Researcher: The binder covers a largely helical, hydrophobic surface, edged with charged residues, on a mobilization protein from an unclassified Siphonobacter.

The target sequence, possibly a single domain, is: METVKEKKGRKAVTRTVGLRARVTKEEYSRIQNRAILSGMSVSEYIRQTALGAPIYEVLSKEERQTLTGLSRNLNQLMAFAHKGYVHARQVEEVLAAIKQVLKK

The starting 91-residue minibinder is: DEEFSEESEEARSFYISILRALSRLLNALISGEDAGSIEEVADEIVEALSEEADRTEDDERRERLRRAIREVRREADSSIRAFAKAVIDLL

Predicted complex (target, then binder):
Amino acid sequence: METVKEKKGRKAVTRTVGLRARVTKEEYSRIQNRAILSGMSVSEYIRQTALGAPIYEVLSKEERQTLTGLSRNLNQLMAFAHKGYVHARQVEEVLAAIKQVLKK
Amino acid sequence: DEEFSEESEEARSFYISILRALSRLLNALISGEDAGSIEEVADEIVEALSEEADRTEDDERRERLRRAIREVRREADSSIRAFAKAVIDLL
Repeated sequence: METVKEKKGRKAVTRTVGLRARVTKEEYSRIQNRAILSGMSVSEYIRQTALGAPIYEVLSKEERQTLTGLSRNLNQLMAFAHKGYVHARQVEEVLAAIKQVLKK
Repeated sequence: DEEFSEESEEARSFYISILRALSRLLNALISGEDAGSIEEVADEIVEALSEEADRTEDDERRERLRRAIREVRREADSSIRAFAKAVIDLL
């Protein structure tokens, strides 16, 4: 028979390294407003977003438009596949087009 | 041409699963979704590849599918653009 132990609630957090970035007044106001909406200090907000933000590349307007059209093409090919039609060549063409967009 | 040729229900099921995963990958890329979305797409791709690897009787194909699974899992920690590029290159 094992005794249930009471668990400690929190681990201590020690932060010893500073980060610095220069921003415009307008950027600061925007960051401050987002921190307030999140119930955080500016430092907490910056830390959490930098640690939690996915790293991703920005798509240009043209790249987004192209990928949106290719997504529709895939949906159509998938609908045909459910009806028993396999369009392997057209799938390969869509994949090649996606690859071209992502080459940059 | 190839639109009337069907191998089996299992082959069609795998084809549909791959198309579905690709569609979700594109949507995640377009929306700029976070790391959680990448993990969900990667899990879906791995599941489809795993089912096909279990079903195929071709040892070479099975090995290729299992290698692709490892690659997808390794790339899931990348940015959505890098992940998408790696997945498309595998196909």

Modeller: All structures and binding changes here are computed predictions, not observations. Each variant is compared with the reference, the best design so far. Mutations are in the binder, and the residues they touch are the target's.

Researcher: Take E3→T, E6→H, L26→Y and L29→F. In the first helix, E3 grazes G84 and Y85, E6 has no steady partner, L26 meets L67, L70, S71 and I98, and L29 meets L67 and L102. Is this worth pursuing?

Modeller: No, predicted binding is far worse, and no reliable complex emerges. Two aromatic rings may crowd a surface that fits leucines.

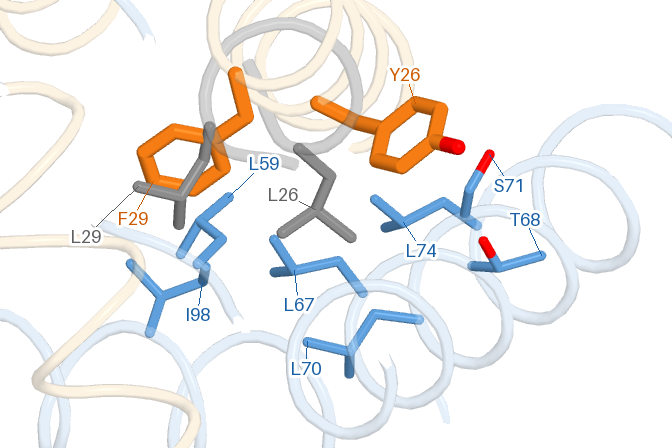
L26→Y and L29→F near target L67, S71 and I98, with old side chains gray, new ones orange and target residues blue. The close-ups each come from a single predicted structure, whose polar contacts are dashed; the text counts only contacts that most of the models share.

Researcher: Next, E2→I, L22→F, L26→G and I30→Q. E2 brushes V86 and L22 touches L95. I30 lies against L67 and T68, its backbone hydrogen-bonding to R64. Would you anticipate weaker binding?

Modeller: Yes, much weaker, with no dependable pose. Glycine and glutamine probably strip hydrophobic cover from L67, and glycine can also loosen a helix.

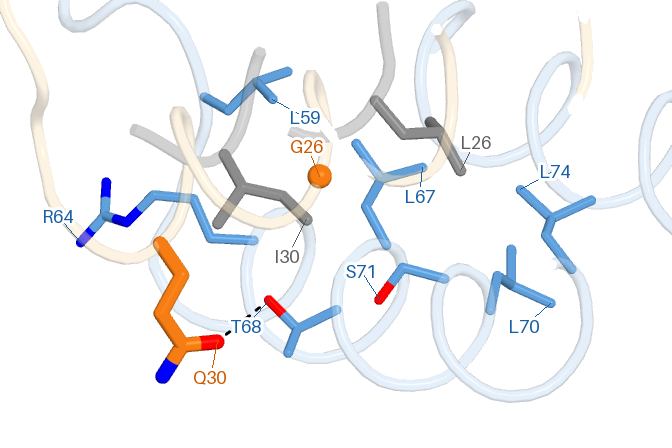
I30→Q and L26→G near target R64, L67 and L70.

Researcher: Does E2→Y with I30→F, replacing the contacts at V86 and at L67 and T68, help, or is it a liability?

Modeller: It's a severe predicted liability, leaving the placement uncertain. Since E2 is peripheral, the ring at 30 is the likelier culprit.

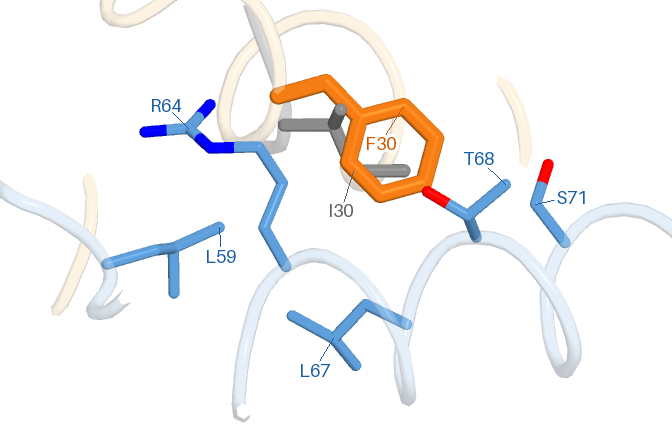
I30→F near target R64, L67 and T68.

Researcher: F4 only skims Y85. Which way does binding move with F4→S and I30→Y?

Modeller: Sharply downward in the prediction, again without a trustworthy pose. That suggests little room for a ring beside L67 and T68.

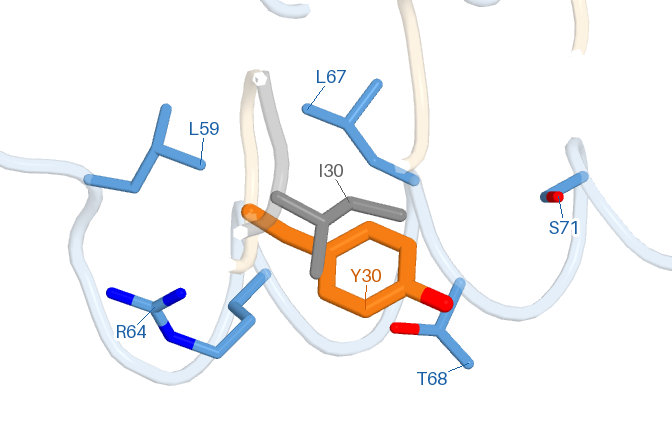
I30→Y, laid onto the earlier pose, near target L67 and T68.

Researcher: Characterise L29→F with L91→V. Binder L29 touches L67 and L102, and its terminal L91 touches L95.

Modeller: Predicted binding is impaired. V91 retains L95, but F29 trades L67 for L59, while binder L26 loses L70. The ring may unsettle neighbouring packing, though the valine could contribute.

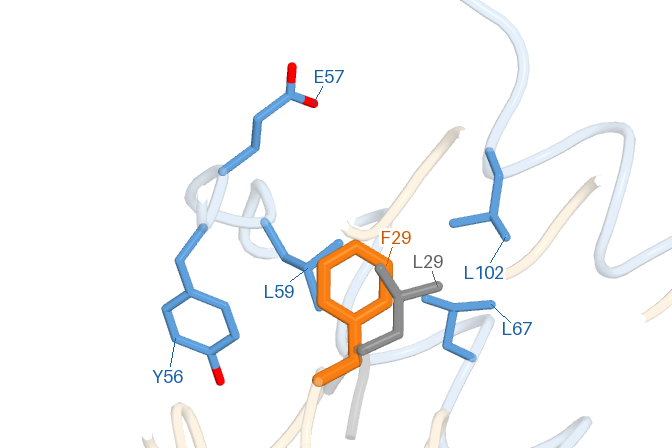
L29→F near target L59, L67 and L102.

Researcher: Would E6→H, R12→L, L26→W and I30→Y make the binder better? Beyond the contacts around L67, this replaces R12's hydrogen bond to the H82 backbone.

Modeller: Probably not; it looks far worse, with no credible docking. Leucine cannot supply that bond, and both large rings may clash.

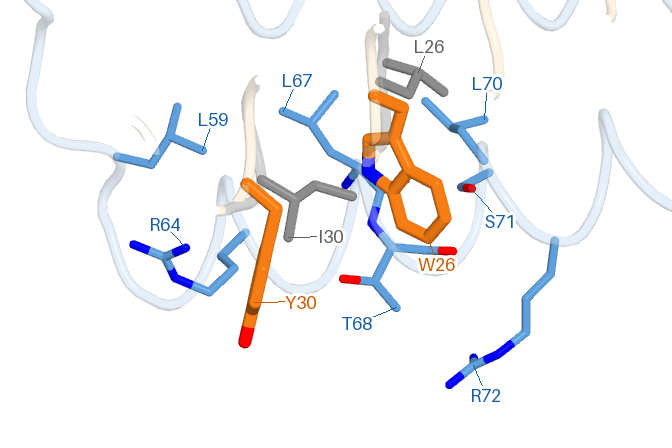
I30→Y and L26→W, laid onto the earlier pose, near target L67, T68 and S71.

Researcher: Consider E6→L, L26→M, I80→L and L91→R. E6 is free, L26 lies by L67 and I98, I80 in the fourth helix grazes Y56, and L91 meets L95. Worth pursuing?

Modeller: Not for binding, which is predicted to be about unchanged, so the reference stays. L6 reaches V86, L80 meets E57, and R91 forms a salt bridge with E92. Flexible, hydrophobic M26 keeps L67 and I98 but drops L70 and S71. Gains and losses may cancel.

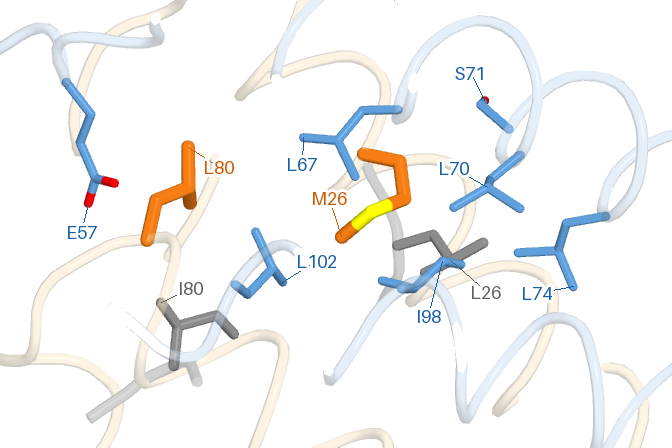
L26→M and I80→L near target E57, L67 and I98.

Researcher: Now E3→N, N27→T, L29→Q and S79→M. N27 hydrogen-bonds to S71, L29 covers L67 and L102, and E3 and loop residue S79 make only glancing contact. Should we expect weaker binding?

Modeller: Yes, far weaker, and no arrangement is convincing. Threonine may be too short for S71, and glutamine too polar between leucines.

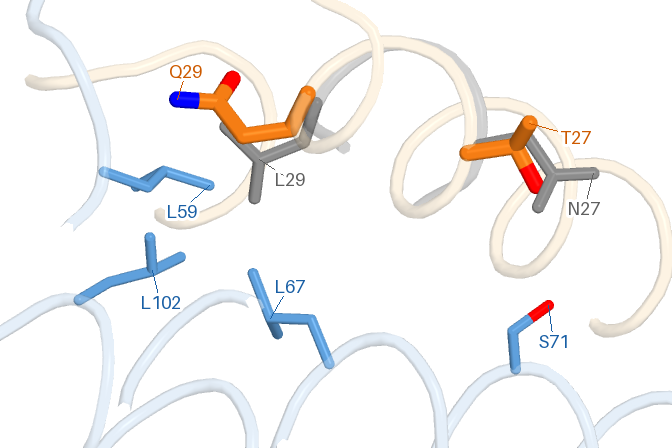
L29→Q and N27→T near target L67, S71 and L102.

Researcher: Both L26 and L29 touch L67. Do L26→Y and L29→E help or hurt?

Modeller: They hurt badly in the prediction, which settles on no clear complex. Burying glutamate among leucines is costly, and tyrosine may add crowding.

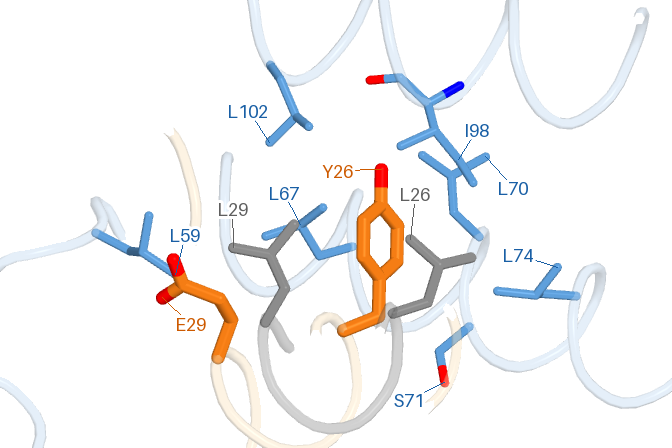
L26→Y and L29→E near target L67, I98 and L102.

Researcher: Binder R81, in the fourth helix, forms salt bridges with E57 and E63, touches L102 and hydrogen-bonds to the V101 backbone. Which direction for R81→H with I30→F?

Modeller: Steeply downward, by prediction, with the pose unresolved. Histidine lacks arginine's reach, but the recurring ring at 30 could suffice as an explanation.

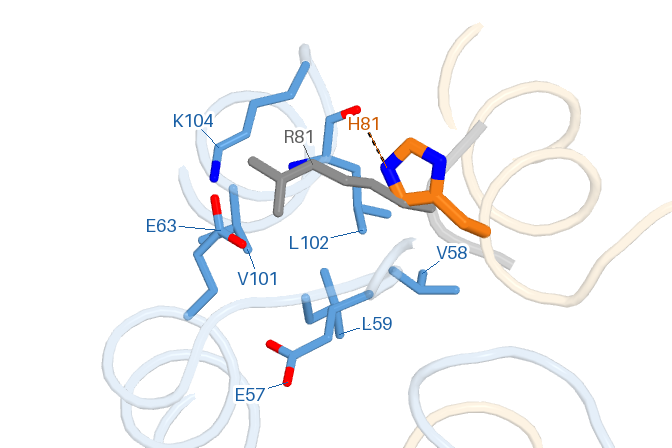
R81→H near target E57, E63 and L102.

Researcher: How would you characterise R20→F, I30→F, A84→L and K85→R? R20 touches M78, I30 sits by L67 and T68, A84 grazes L102, and K85 meets L102 and K103.

Modeller: Greatly impaired predicted binding. F20 keeps M78, and L84 and R85 touch L102. F30 reaches L59, R64 and L67 but loses T68 and the backbone bond. Binder Y15, I16 and L22 also lose contacts, so the ring may displace the helix.

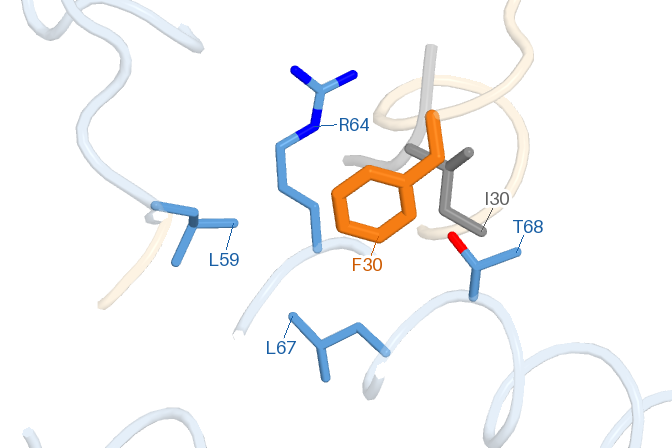
I30→F, with the old binder laid onto the new pose, near target L59, R64 and L67.

Researcher: Would R12→A, I16→R, S23→A and R81→I be an improvement? R12 bonds to H82, I16 touches A81 and H82, S23 bonds to N75, and R81 pairs with E57 and E63.

Modeller: Probably not; it looks much worse and has no reliable placement. Polar contacts go while a charge enters a packed site, but no single mutation can be blamed.

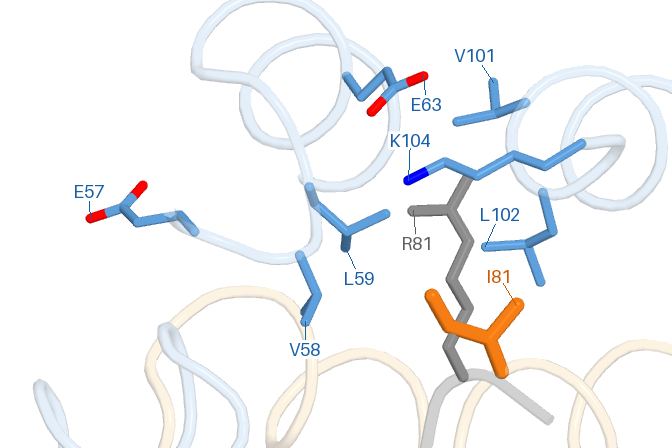
R81→I near target E57, E63 and L102.

Researcher: Is R12→D, L22→M, L26→E and R81→Q worth following up? The old residues touch H82, L95, the L67 patch and E57, respectively.

Modeller: No, modelled binding is far worse, without a dependable complex. A carboxylate at 26, amid hydrophobic residues, is one plausible cause.

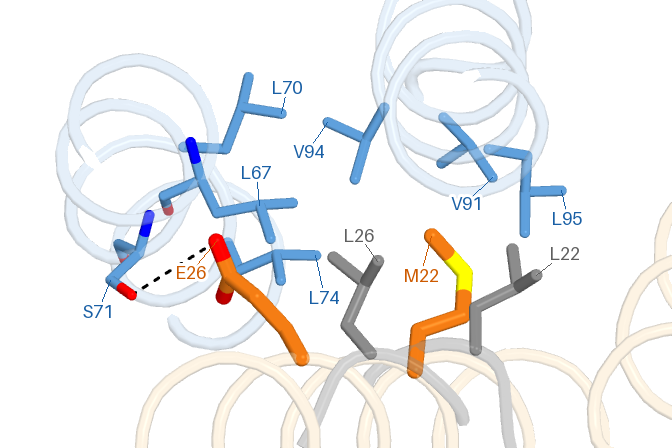
L26→E and L22→M near target L67, L70 and L95.

Researcher: Next, L26→A, I30→Q, G32→I and E33→K. The first pair cover L67, while loop residues G32 and E33 skim Y56 and P54. Do you anticipate a loss?

Modeller: Yes, a large one, with docking uncertain. Alanine likely leaves a gap and glutamine offers poor hydrophobic packing; replacing glycine may also strain the loop.

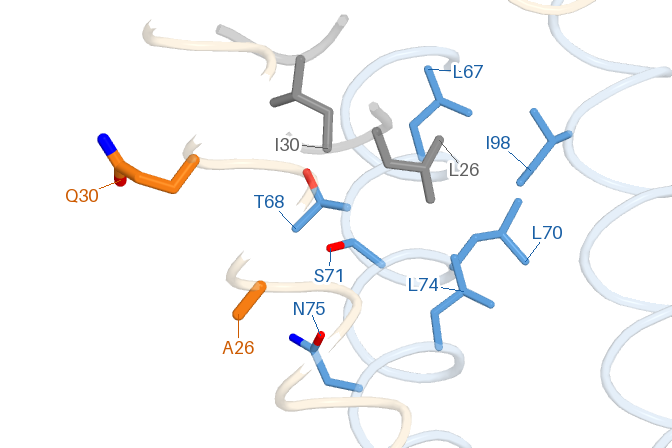
L26→A and I30→Q, laid onto the earlier pose, near target L67, T68 and I98.

Researcher: A35, in the second helix, has no steady contact, while R81 bridges to E57 and E63. Is A35→G with R81→K an asset or a liability?

Modeller: It improves predicted binding and becomes the reference. G35 stays clear of the target. K81 touches E57 and bonds to the V58 backbone, without the salt bridges, so those appear dispensable. The contacts don't readily explain the gain.

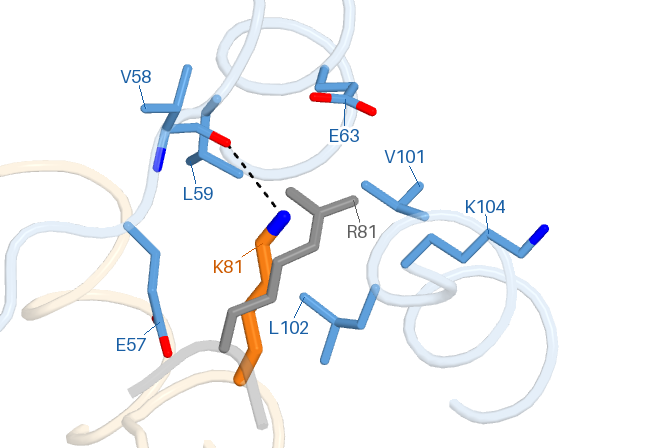
R81→K near target E57, V58 and E63.

Researcher: On that background, take I80→L, K81→I, K85→L and I88→V. I80 brushes I55 and E57, K81 meets E57 and V58, K85 meets L102, and I88 touches L95, I98 and K99. Which way does binding go?

Modeller: Upward in the prediction, so all four carry forward into the reference. The pose shifts: I81 meets L102, L85 spans K99, L102 and K103, V88 keeps its partners, and L80 has none that persist. Replacing lysines with hydrophobic residues probably suits this leucine, which has lysines of its own nearby.

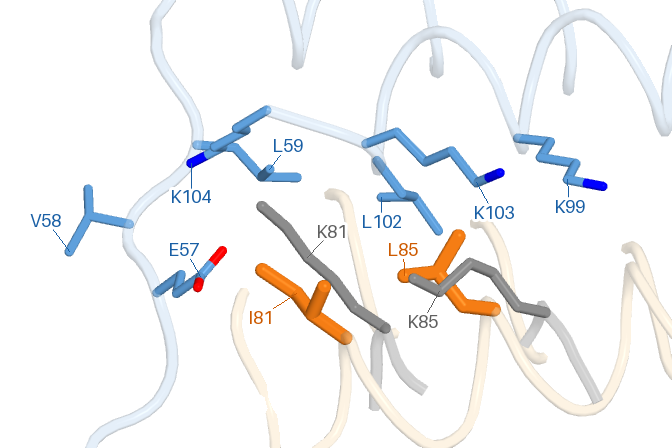
K81→I and K85→L near target K99, L102 and K103.

Researcher: Characterise E6→L, L19→R, N27→T and G32→E. Here L19 touches M78, N27 just reaches S71, and E6 and G32 lack steady partners.

Modeller: Severely impaired, the prediction says. R19 meets L77 and M78, bonding to the L77 backbone, and E32 forms a salt bridge with R64. L6 and T27 hold no steady contact, and binder Y15 loses V91. Burying arginine may cost more than the new bonds return.

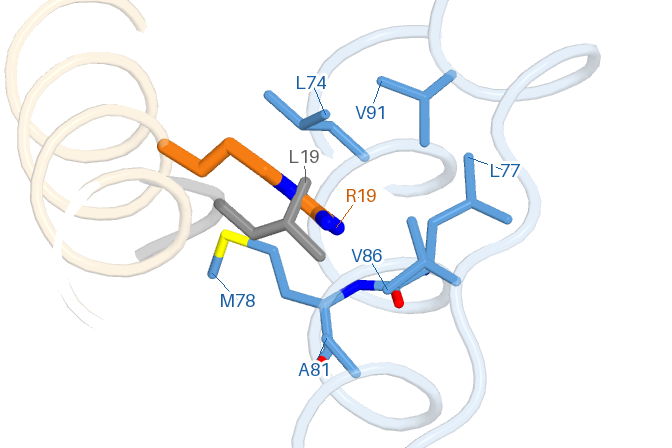
L19→R near target L74, L77 and M78.

Researcher: Would F4→L, I30→M, D34→H and I81→L make it better? F4 now touches V86, I30 meets R64, L67 and T68, D34 is free, and I81 meets L102.

Modeller: Probably not; it looks far worse. L4 only grazes V86, H34 skims N33 and I36, and L81 retains L102. M30 keeps L67 and T68 but loses the R64 backbone bond. Isoleucine's branched shape may matter, though these modest changes hardly explain such a drop.

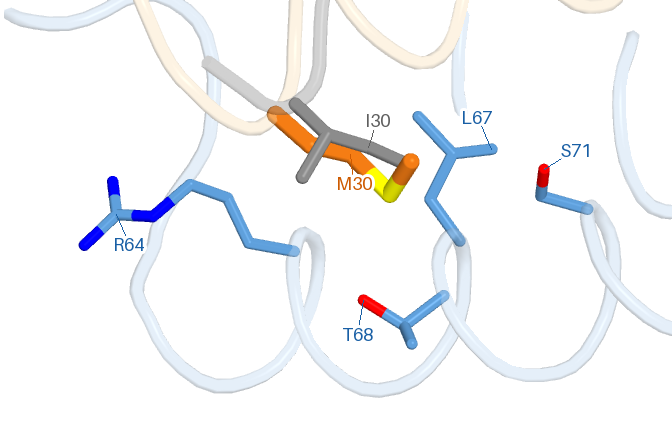
I30→M, with the old binder laid onto the new pose, near target R64, L67 and T68.

Researcher: Consider L19→G, R20→F, S23→A and S79→N. L19 touches M78, R20 brushes it, S23 bonds to N75, and S79 has no steady partner. Worth pursuing?

Modeller: Yes, it is predicted to bind better and becomes the reference. F20 lies across N75, M78 and A79, and A23's backbone bonds to S71. G19 and N79 make only faint contact. The pose shifts, bringing binder D77, S78 and L80 against target M40 and S41. Smaller side chains may let the helix settle around the ring. Credit stays with the group, since F20 and A23 each appeared in poorer variants.

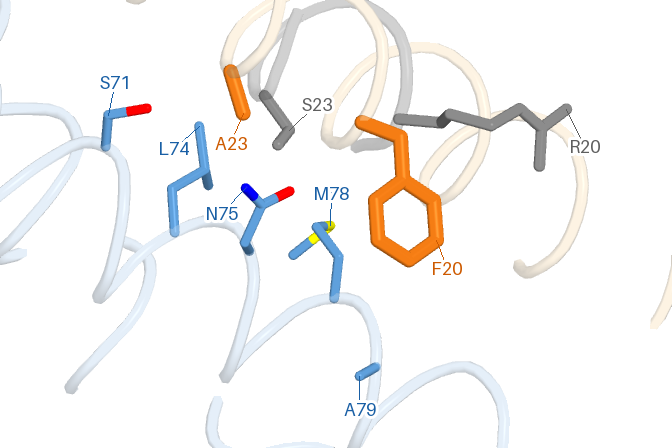
S23→A and R20→F, with the old binder laid onto the new pose, near target S71, N75 and M78.

Researcher: Which design is best overall?

Modeller: That last one, with a confidently modelled interface and far better predicted binding than the start. It carries L19→G, R20→F, S23→A, A35→G, S79→N, I80→L, R81→I, K85→L and I88→V.

Its sequence is: DEEFSEESEEARSFYISIGFALARLLNALISGEDGGSIEEVADEIVEALSEEADRTEDDERRERLRRAIREVRREADSNLIAFALAVVDLL

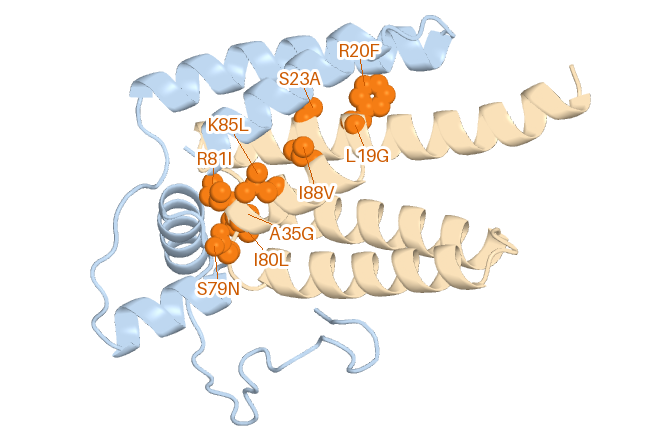
The final complex, with target pale blue, binder pale orange and side chains that differ from the start as orange spheres.

Researcher: What does this target want from a binder?

Modeller: The predictions favor aliphatic residues along the first helix: L26 against target S71 and I98, I30 against L67 and T68, and leucine retained at 29. Binder N27 supplies a hydrogen bond to S71, and I16 meets A81 and H82. Around target M78, they favor aromatic Y15 and F20 alongside small residues at 19 and 23.

In the fourth helix, they favor hydrophobic I81, L85 and V88 along target K99 and L102, with D89 pairing with K99. Binder D77, S78 and L80 add backbone hydrogen bonds to target G39 and S41.

They disfavor rings or polar residues at binder 26, 29 and 30, very small residues at 26, and probably arginine at 19. Methionine seems tolerated at 26, but every variant replacing I30 fares far worse. Because mutations always come in groups, each preference remains an inference.